# Fitting a nanobody to an SRPBCC family protein

This site on an SRPBCC family protein from Enterobacterales mixes leucines and prolines with charged helix residues and polar loop backbone. A binder must cover the greasy parts without stranding polar groups that would otherwise bond to water.

Target sequence: MESTVASLVIQRDIEEVWAIIEKFHALSTWHPAVVSSEFEEGYTEDVVGAVRRVILGSGACGTEKLIRKDSEAYVLTYSFETAPLPVENYLSTIQLLPTRNPGNTHVVWSASFDCKPDLCSEMRRVLENDVYLAGIKALQTATV

Starting nanobody sequence: EVQLVESGGGLVQAGGSLRLSCVASGITIRGGFLAWYRQPPGNERDWVATIWGRSIGYADSVKGRFTVSRDNAKNTLYLQMNSLEPEDTATYYCWDFKGDIWGQGTLVTVSS

In silico complex, binder last:
Amino acid sequence: MESTVASLVIQRDIEEVWAIIEKFHALSTWHPAVVSSEFEEGYTEDVVGAVRRVILGSGACGTEKLIRKDSEAYVLTYSFETAPLPVENYLSTIQLLPTRNPGNTHVVWSASFDCKPDLCSEMRRVLENDVYLAGIKALQTATV
Amino acid sequence: EVQLVESGGGLVQAGGSLRLSCVASGITIRGGFLAWYRQPPGNERDWVATIWGRSIGYADSVKGRFTVSRDNAKNTLYLQMNSLEPEDTATYYCWDFKGDIWGQGTLVTVSS
């Protein structure tokens, strides 16, 4: 069992940030690595159990399932149905936290997963930098 | 049928350079998670480098000396190896995660 996390304080109101990320299917509207995201066939709402199909700029494809969405706690948790990289049992959470400055948001994006022992450091690096930190930075200026 | 074929190995003196190729068929390498591994004689297979989209990672032992790249039009993954050392002597393999497929390998021998 591996775990990883990226976090950053961004200069954006927590309700604006939540309004963006709670639209689970609409990942491509804000995440710079994502070219296309949409509900998988058979899903029409961003509720627990929904599956999104995600296509990255590289052409990589995966499907992800919404596990938890808590608007009072500002928590969104998802898993992979079809993984785009060599991790198993992937479970990831975005949590928003207030800061002393009410115009800022502390964004924490974390995951737990399994990997081949010789790839685990690389999987942590890829997820932290190219997925989580890149996405968190983009939330600062994303359109609502 | 998915197949990976490595080439470009050979004998080179320490300090020299080689460029390895891994040609894929039956899959497209664009968007895939691919890796280079190497197996020194009599030893286990060791991770060398990965490429996934624009994300590229290297083992500490090769960082700064080796460069991974790909040519999507030729469906080919490359490993440029510079400043080669005798401990780089190994059979080099490419690996595709999605298909869980290895190539047959290409031998690199670095003499002092």

All structures and binding effects here come from computation, not experiment. Numbering is sequential along each chain, not an antibody scheme. Every change is made in the nanobody, on the best design so far, called the template.

## Phenylalanine 33 to tyrosine

Q: Phe33 in CDR1 rests against the target's Leu85, Pro86 and Met123. What does adding a hydroxyl do?

A: The change is computed to be unfavorable. No reliable pose emerges, but a hydroxyl may lack a partner among these nonpolar neighbors.

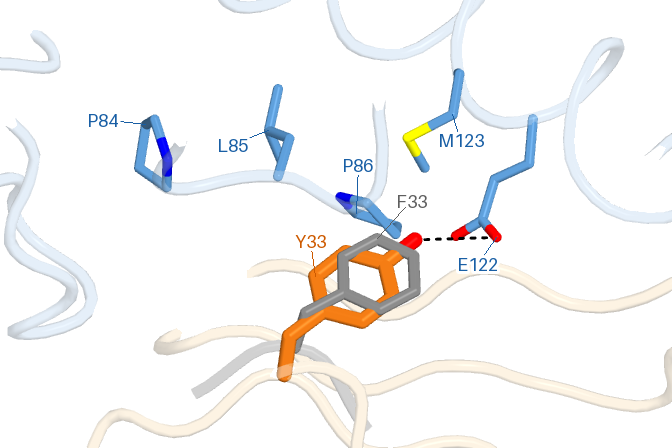
Phenylalanine 33 to tyrosine near Leu85, Pro86 and Met123, with the old side chain gray, the new one orange and target residues blue. Each close-up shows one of several predicted models, with close polar atoms joined by dashes; the text goes by what most predictions agree on, which may be fewer bonds.

## Phenylalanine 97 to tyrosine

Q: Phe97 in CDR3 lies against the target's Leu85 and Pro86. What does a hydroxyl do here?

A: It is predicted to strengthen binding greatly, and this design becomes the template. Tyr97 keeps that packing, adds target Pro84 and hydrogen-bonds to the Leu85 backbone. Satisfying the loop's backbone probably outweighs the bonds lost from binder Ser55 and Gly57 to target Arg125 and Glu122.

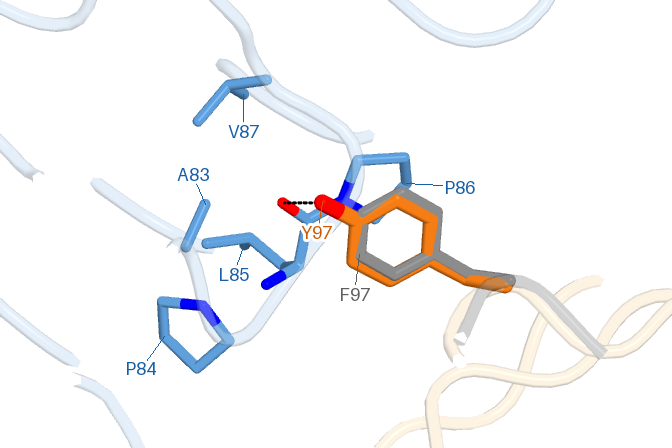
Phenylalanine 97 to tyrosine beside target Pro84, Leu85 and Pro86.

## Tyrosine 97 to aspartate

Q: Tyr97 covers target Pro84 through Pro86 and bonds to the backbone there. How does a carboxylate compare?

A: It is computed to be highly unfavorable. The pose is uncertain; a short, charged side chain presumably cannot replace the ring's packing.

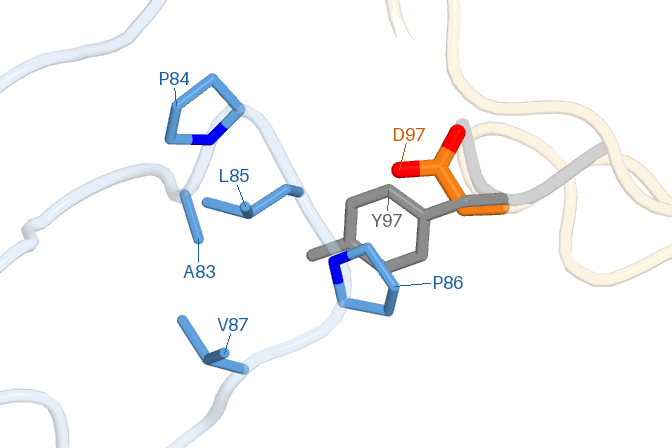
Tyrosine 97 to aspartate, overlaid on the earlier pose near target Pro84, Leu85 and Pro86.

## Tryptophan 52 to phenylalanine, glycine 57 to serine

Q: In CDR2, Trp52 contacts target Leu56, Ala60, Pro84, Leu85 and Val126, while Gly57 grazes Glu122 and Arg125. What follows from changing both?

A: The pair is predicted to weaken binding sharply. No dependable pose results. A smaller ring might bridge those residues poorly, but either change could be responsible.

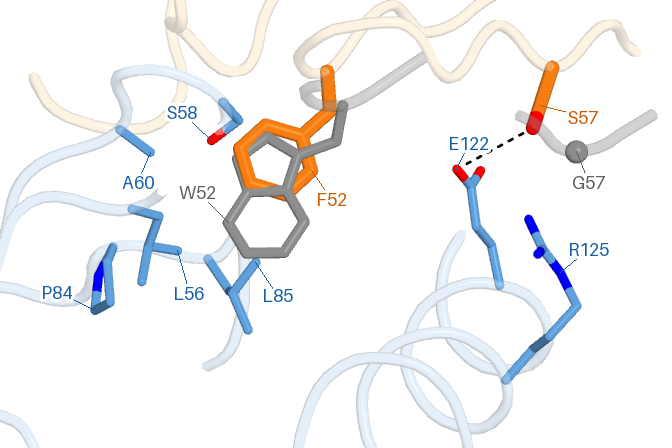
Tryptophan 52 to phenylalanine and glycine 57 to serine, with target Leu56, Pro84, Leu85, Glu122 and Arg125.

## Glycine 57 to serine

Q: What if only Gly57, at the fringe of target Glu122 and Arg125, changes?

A: This too is computed to be very unfavorable, with no trustworthy pose. Serine may crowd the helix or disturb a backbone shape that glycine allows. Since it suffices for a large loss, the cost of Phe52 remains unknown.

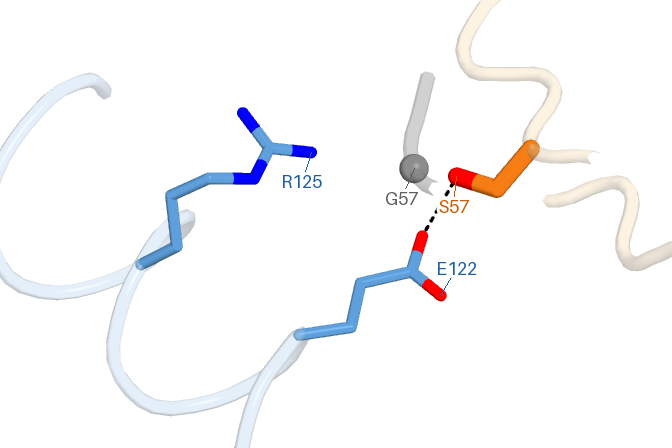
Glycine 57 to serine beside target Glu122 and Arg125.

## Isoleucine 56 to threonine, tyrosine 97 to tryptophan

Q: Ile56 in CDR2 bonds through its backbone to target Arg125, and Tyr97 holds the Pro84 loop. How do threonine and a larger ring fare?

A: Together they are predicted to weaken binding considerably. Thr56 keeps the backbone bond. Trp97 spreads to target Ala83 but lacks the Leu85 hydrogen bond, and binder Trp52 and Trp95 lose touch with the loop's prolines. Looser loop contact may outweigh gains on the helix, though neither change is isolated.

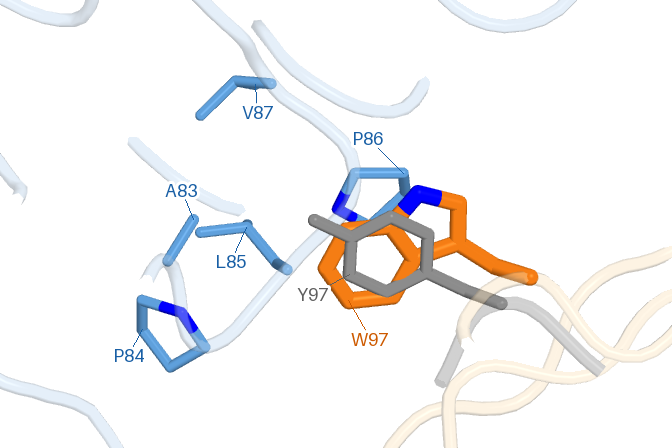
Tyrosine 97 to tryptophan against target Ala83, Pro84, Leu85 and Pro86.

## Phenylalanine 33 to leucine, tryptophan 95 to isoleucine

Q: Phe33 meets target Leu85, Pro86 and Met123; Trp95 in CDR3 meets Pro86 and Leu119. What happens with aliphatic replacements?

A: The result is computed to be strongly unfavorable. The binder cannot be placed with confidence, perhaps because smaller side chains leave gaps around target Pro86.

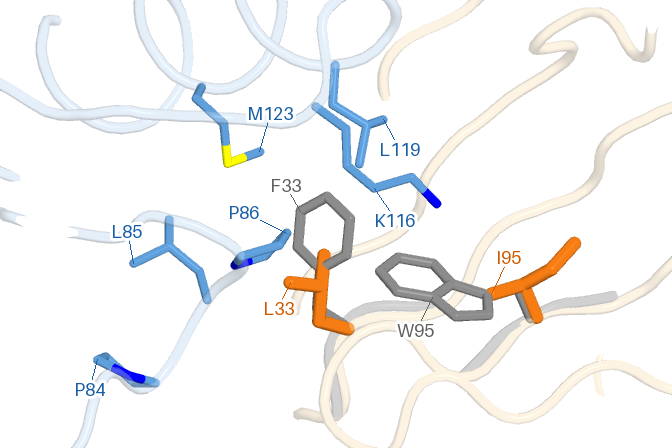
Phenylalanine 33 to leucine and tryptophan 95 to isoleucine, overlaid on the earlier pose near target Pro86, Leu119 and Met123.

## Arginine 30 to serine, phenylalanine 33 to leucine

Q: Arg30 in CDR1 bonds to the backbone of target Gly57, while Phe33 sits on Leu85, Pro86 and Met123. What does shortening both do?

A: It is predicted to weaken binding substantially. The nanobody docks differently, with Leu33 on target Cys61 and Ser30 making no consistent contact. Losing either original contact might unsettle the pose.

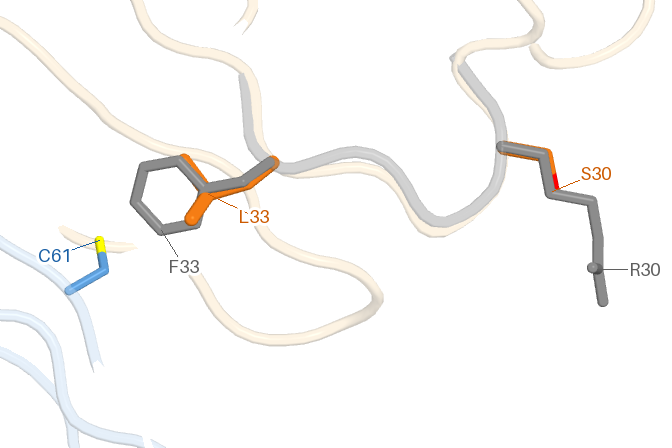
Arginine 30 to serine and phenylalanine 33 to leucine near target Cys61, with the old binder overlaid on the new pose.

## Threonine 50 to lysine

Q: Thr50 in CDR2 only brushes target Leu119 and Glu122. What does a positive charge bring?

A: Lysine is computed to be very unfavorable, and its pose is unresolved. Despite the nearby glutamate, burying a charge beside hydrophobic helix residues may cost too much.

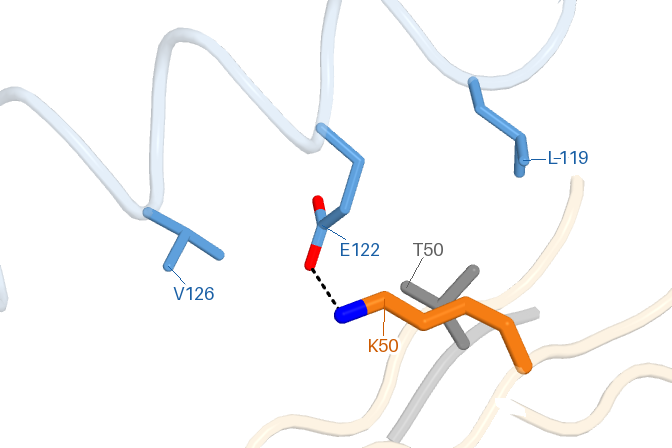
Threonine 50 to lysine near target Leu119, Glu122 and Val126.

## Glycine 53 to asparagine, isoleucine 56 to aspartate

Q: Gly53 in CDR2 skims target Ser58, and Ile56 bonds through its backbone to Arg125. How do polar replacements fare?

A: They are predicted to strengthen binding, and both enter the template. Asn53 hydrogen-bonds to target Ser58, and Asp56 keeps the backbone bond. Binder Ser55 regains its bond to Arg125, while framework Tyr37 leaves target Asp118. The added hydrogen bonds plausibly help, but neither change can take sole credit.

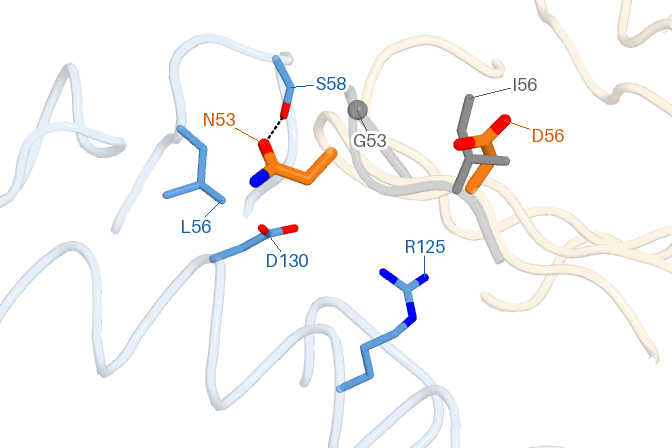
Glycine 53 to asparagine and isoleucine 56 to aspartate, with target Ser58, Arg125 and Asp130.

## Aspartate 56 to tryptophan, tryptophan 95 to valine

Q: Asp56 bonds through its backbone to target Arg125, and Trp95 touches Pro86. What if one grows and the other shrinks?

A: The combination is computed to be highly unfavorable and gives no credible pose. Lost packing at 95 or excess bulk at 56 could explain it.

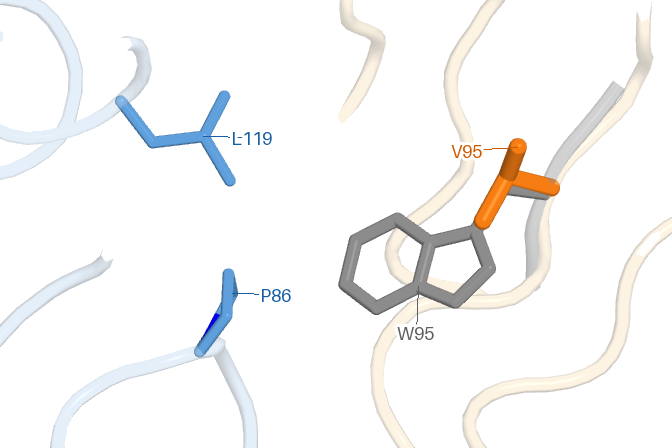
Tryptophan 95 to valine, overlaid on the earlier pose near target Pro86 and Leu119.

## Aspartate 56 to glutamine

Q: Asp56 meets target Arg125 through its backbone. Does its charge matter?

A: Predicted binding is essentially unchanged, and the template keeps aspartate. Gln56 makes the same backbone bond, suggesting that the charge contributes little.

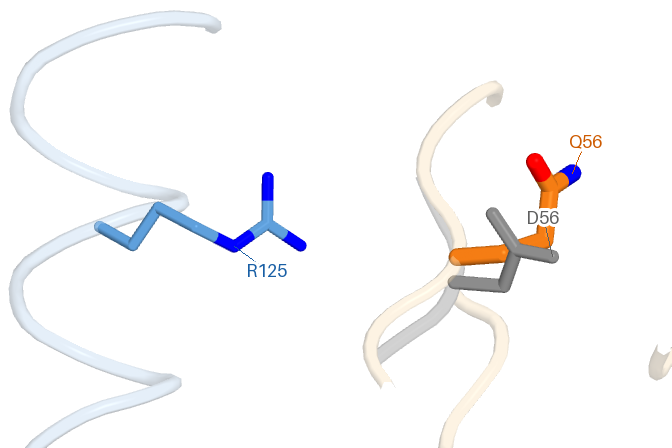
Aspartate 56 to glutamine beside target Arg125.

## Glycine 31 to leucine

Q: Gly31 in CDR1 lightly touches target Ser58, Gly59 and Ala60. What does a hydrophobic side chain do there?

A: Leucine is predicted to weaken binding greatly. It contacts target Gly59, but binder Arg30 loses its bond to target Gly57, and Trp52 parts from Ala60 and Pro84. Despite some new contacts elsewhere, the bulk seems to pry neighbors away.

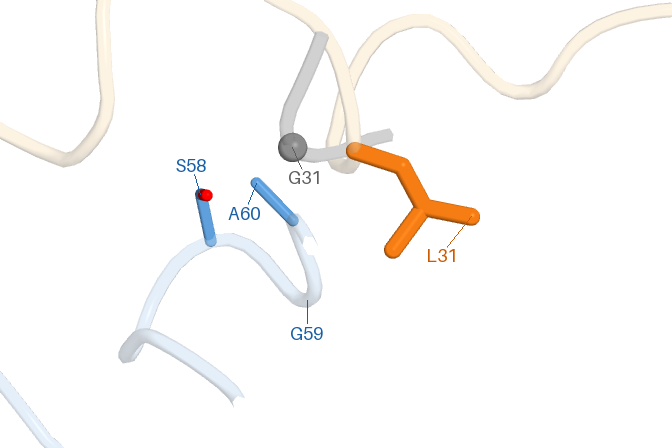
Glycine 31 to leucine against target Ser58, Gly59 and Ala60.

## Glycine 31 to aspartate

Q: How does a polar side chain fare in place of Gly31, beside the same target residues?

A: Aspartate is computed to be strongly unfavorable, with the pose left in doubt. Taken with leucine, this suggests little room for a side chain.

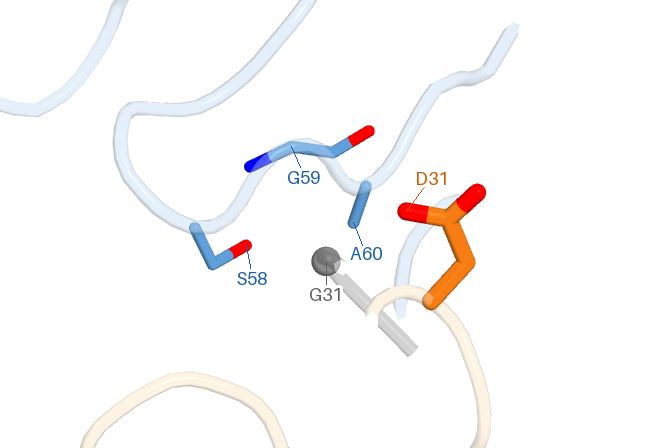
Glycine 31 to aspartate near target Ser58, Gly59 and Ala60.

## Arginine 30 to glycine, asparagine 53 to glycine

Q: Arg30 bonds to the backbone of target Gly57, and Asn53 to Ser58. What follows from removing both side chains?

A: Their removal is predicted to weaken binding sharply. No firm pose is found, plausibly because the binder loses its side-chain hold on that loop; the separate costs are unknown.

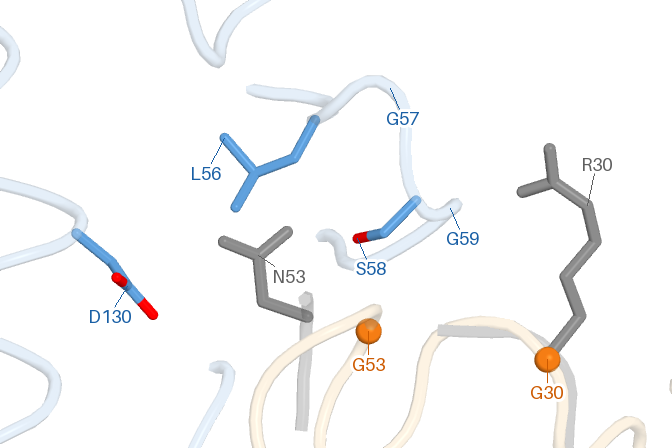
Arginine 30 and asparagine 53 to glycine, overlaid on the earlier pose near target Gly57 and Ser58.

## Glycine 31 to proline, tyrosine 97 to phenylalanine

Q: Gly31 skirts target Ser58 through Ala60, and Tyr97 packs against and bonds to the Pro84 loop. How does this pair fare?

A: It is computed to be very unfavorable, without a reliable pose. Phe97 gives up the hydroxyl that helped earlier, and proline may distort CDR1, so both could contribute.

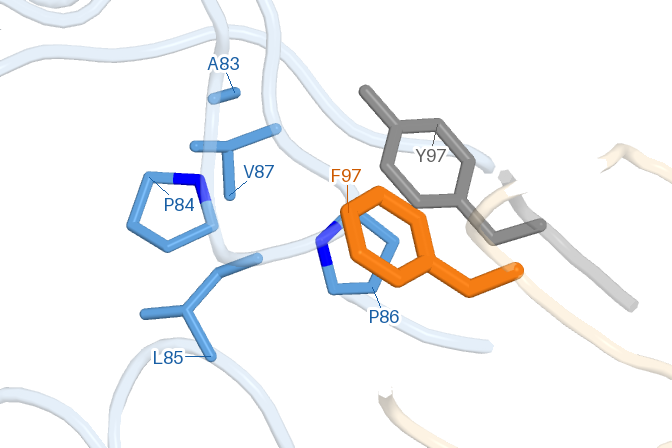
Tyrosine 97 to phenylalanine beside target Pro84, Leu85 and Pro86.

## Threonine 50 to phenylalanine

Q: Thr50 makes only glancing contact with target Leu119 and Glu122. What does an aromatic ring do?

A: The change is predicted to strengthen binding and joins the template. Phe50 settles against target Glu122, Met123 and Val126, although binder Ser55 loses its Arg125 bond. The ring probably fills a largely nonpolar space that threonine leaves open and lysine suits poorly.

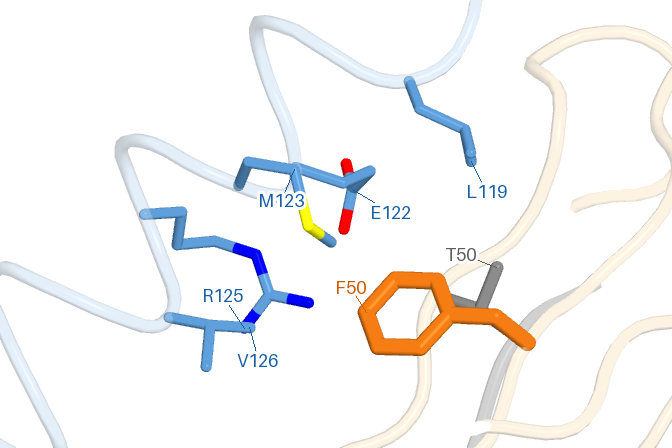
Threonine 50 to phenylalanine against target Glu122, Met123 and Val126.

## Phenylalanine 33 to threonine, serine 55 to glutamate

Q: Phe33 covers target Leu85, Pro86 and Met123, and Ser55 in CDR2 hydrogen-bonds to Asp130. What happens when both change?

A: The pair is computed to be highly unfavorable, and its pose is uncertain. Threonine may underfill the hydrophobic patch, and glutamate may repel target Asp130.

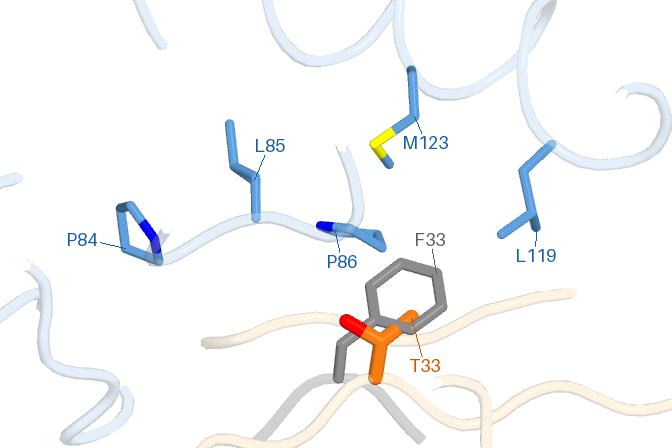
Phenylalanine 33 to threonine near target Leu85, Pro86 and Met123.

## The resulting nanobody

The best design carries Phe50, Asn53, Asp56 and Tyr97. It is predicted to bind much more strongly than the starting nanobody, with a confidently modelled interface.

Final sequence: EVQLVESGGGLVQAGGSLRLSCVASGITIRGGFLAWYRQPPGNERDWVAFIWNRSDGYADSVKGRFTVSRDNAKNTLYLQMNSLEPEDTATYYCWDYKGDIWGQGTLVTVSS

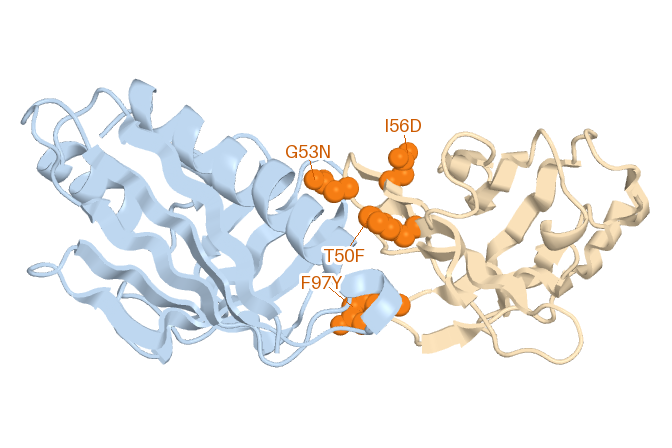
The final complex, with the target pale blue, the binder pale orange and side chains that differ from the start as orange spheres.

## What this target wants

The predictions favor an aromatic center. Binder Phe33, Trp52 and Tyr97 cover the target's Pro84 to Pro86 loop, with Trp52 and Tyr97 also bonding to its backbone, while Phe50 and framework Trp47 cover the helix. Tyrosine is favored at 97, where it finds a hydrogen-bond partner, and phenylalanine at 33.

At the rim, they favor hydrogen bonders: binder Arg30 and Asn53 for target Gly57 and Ser58, and Ser55 for Asp130. Position 56 meets target Arg125 through its backbone and accepts aspartate or glutamine.

The predictions argue against replacing binder Gly31 or Gly57, and against lysine at 50 or aspartate at 97. Shrinking the binder's rings at 33, 52 or 95 also looks risky, although that evidence comes only from paired changes.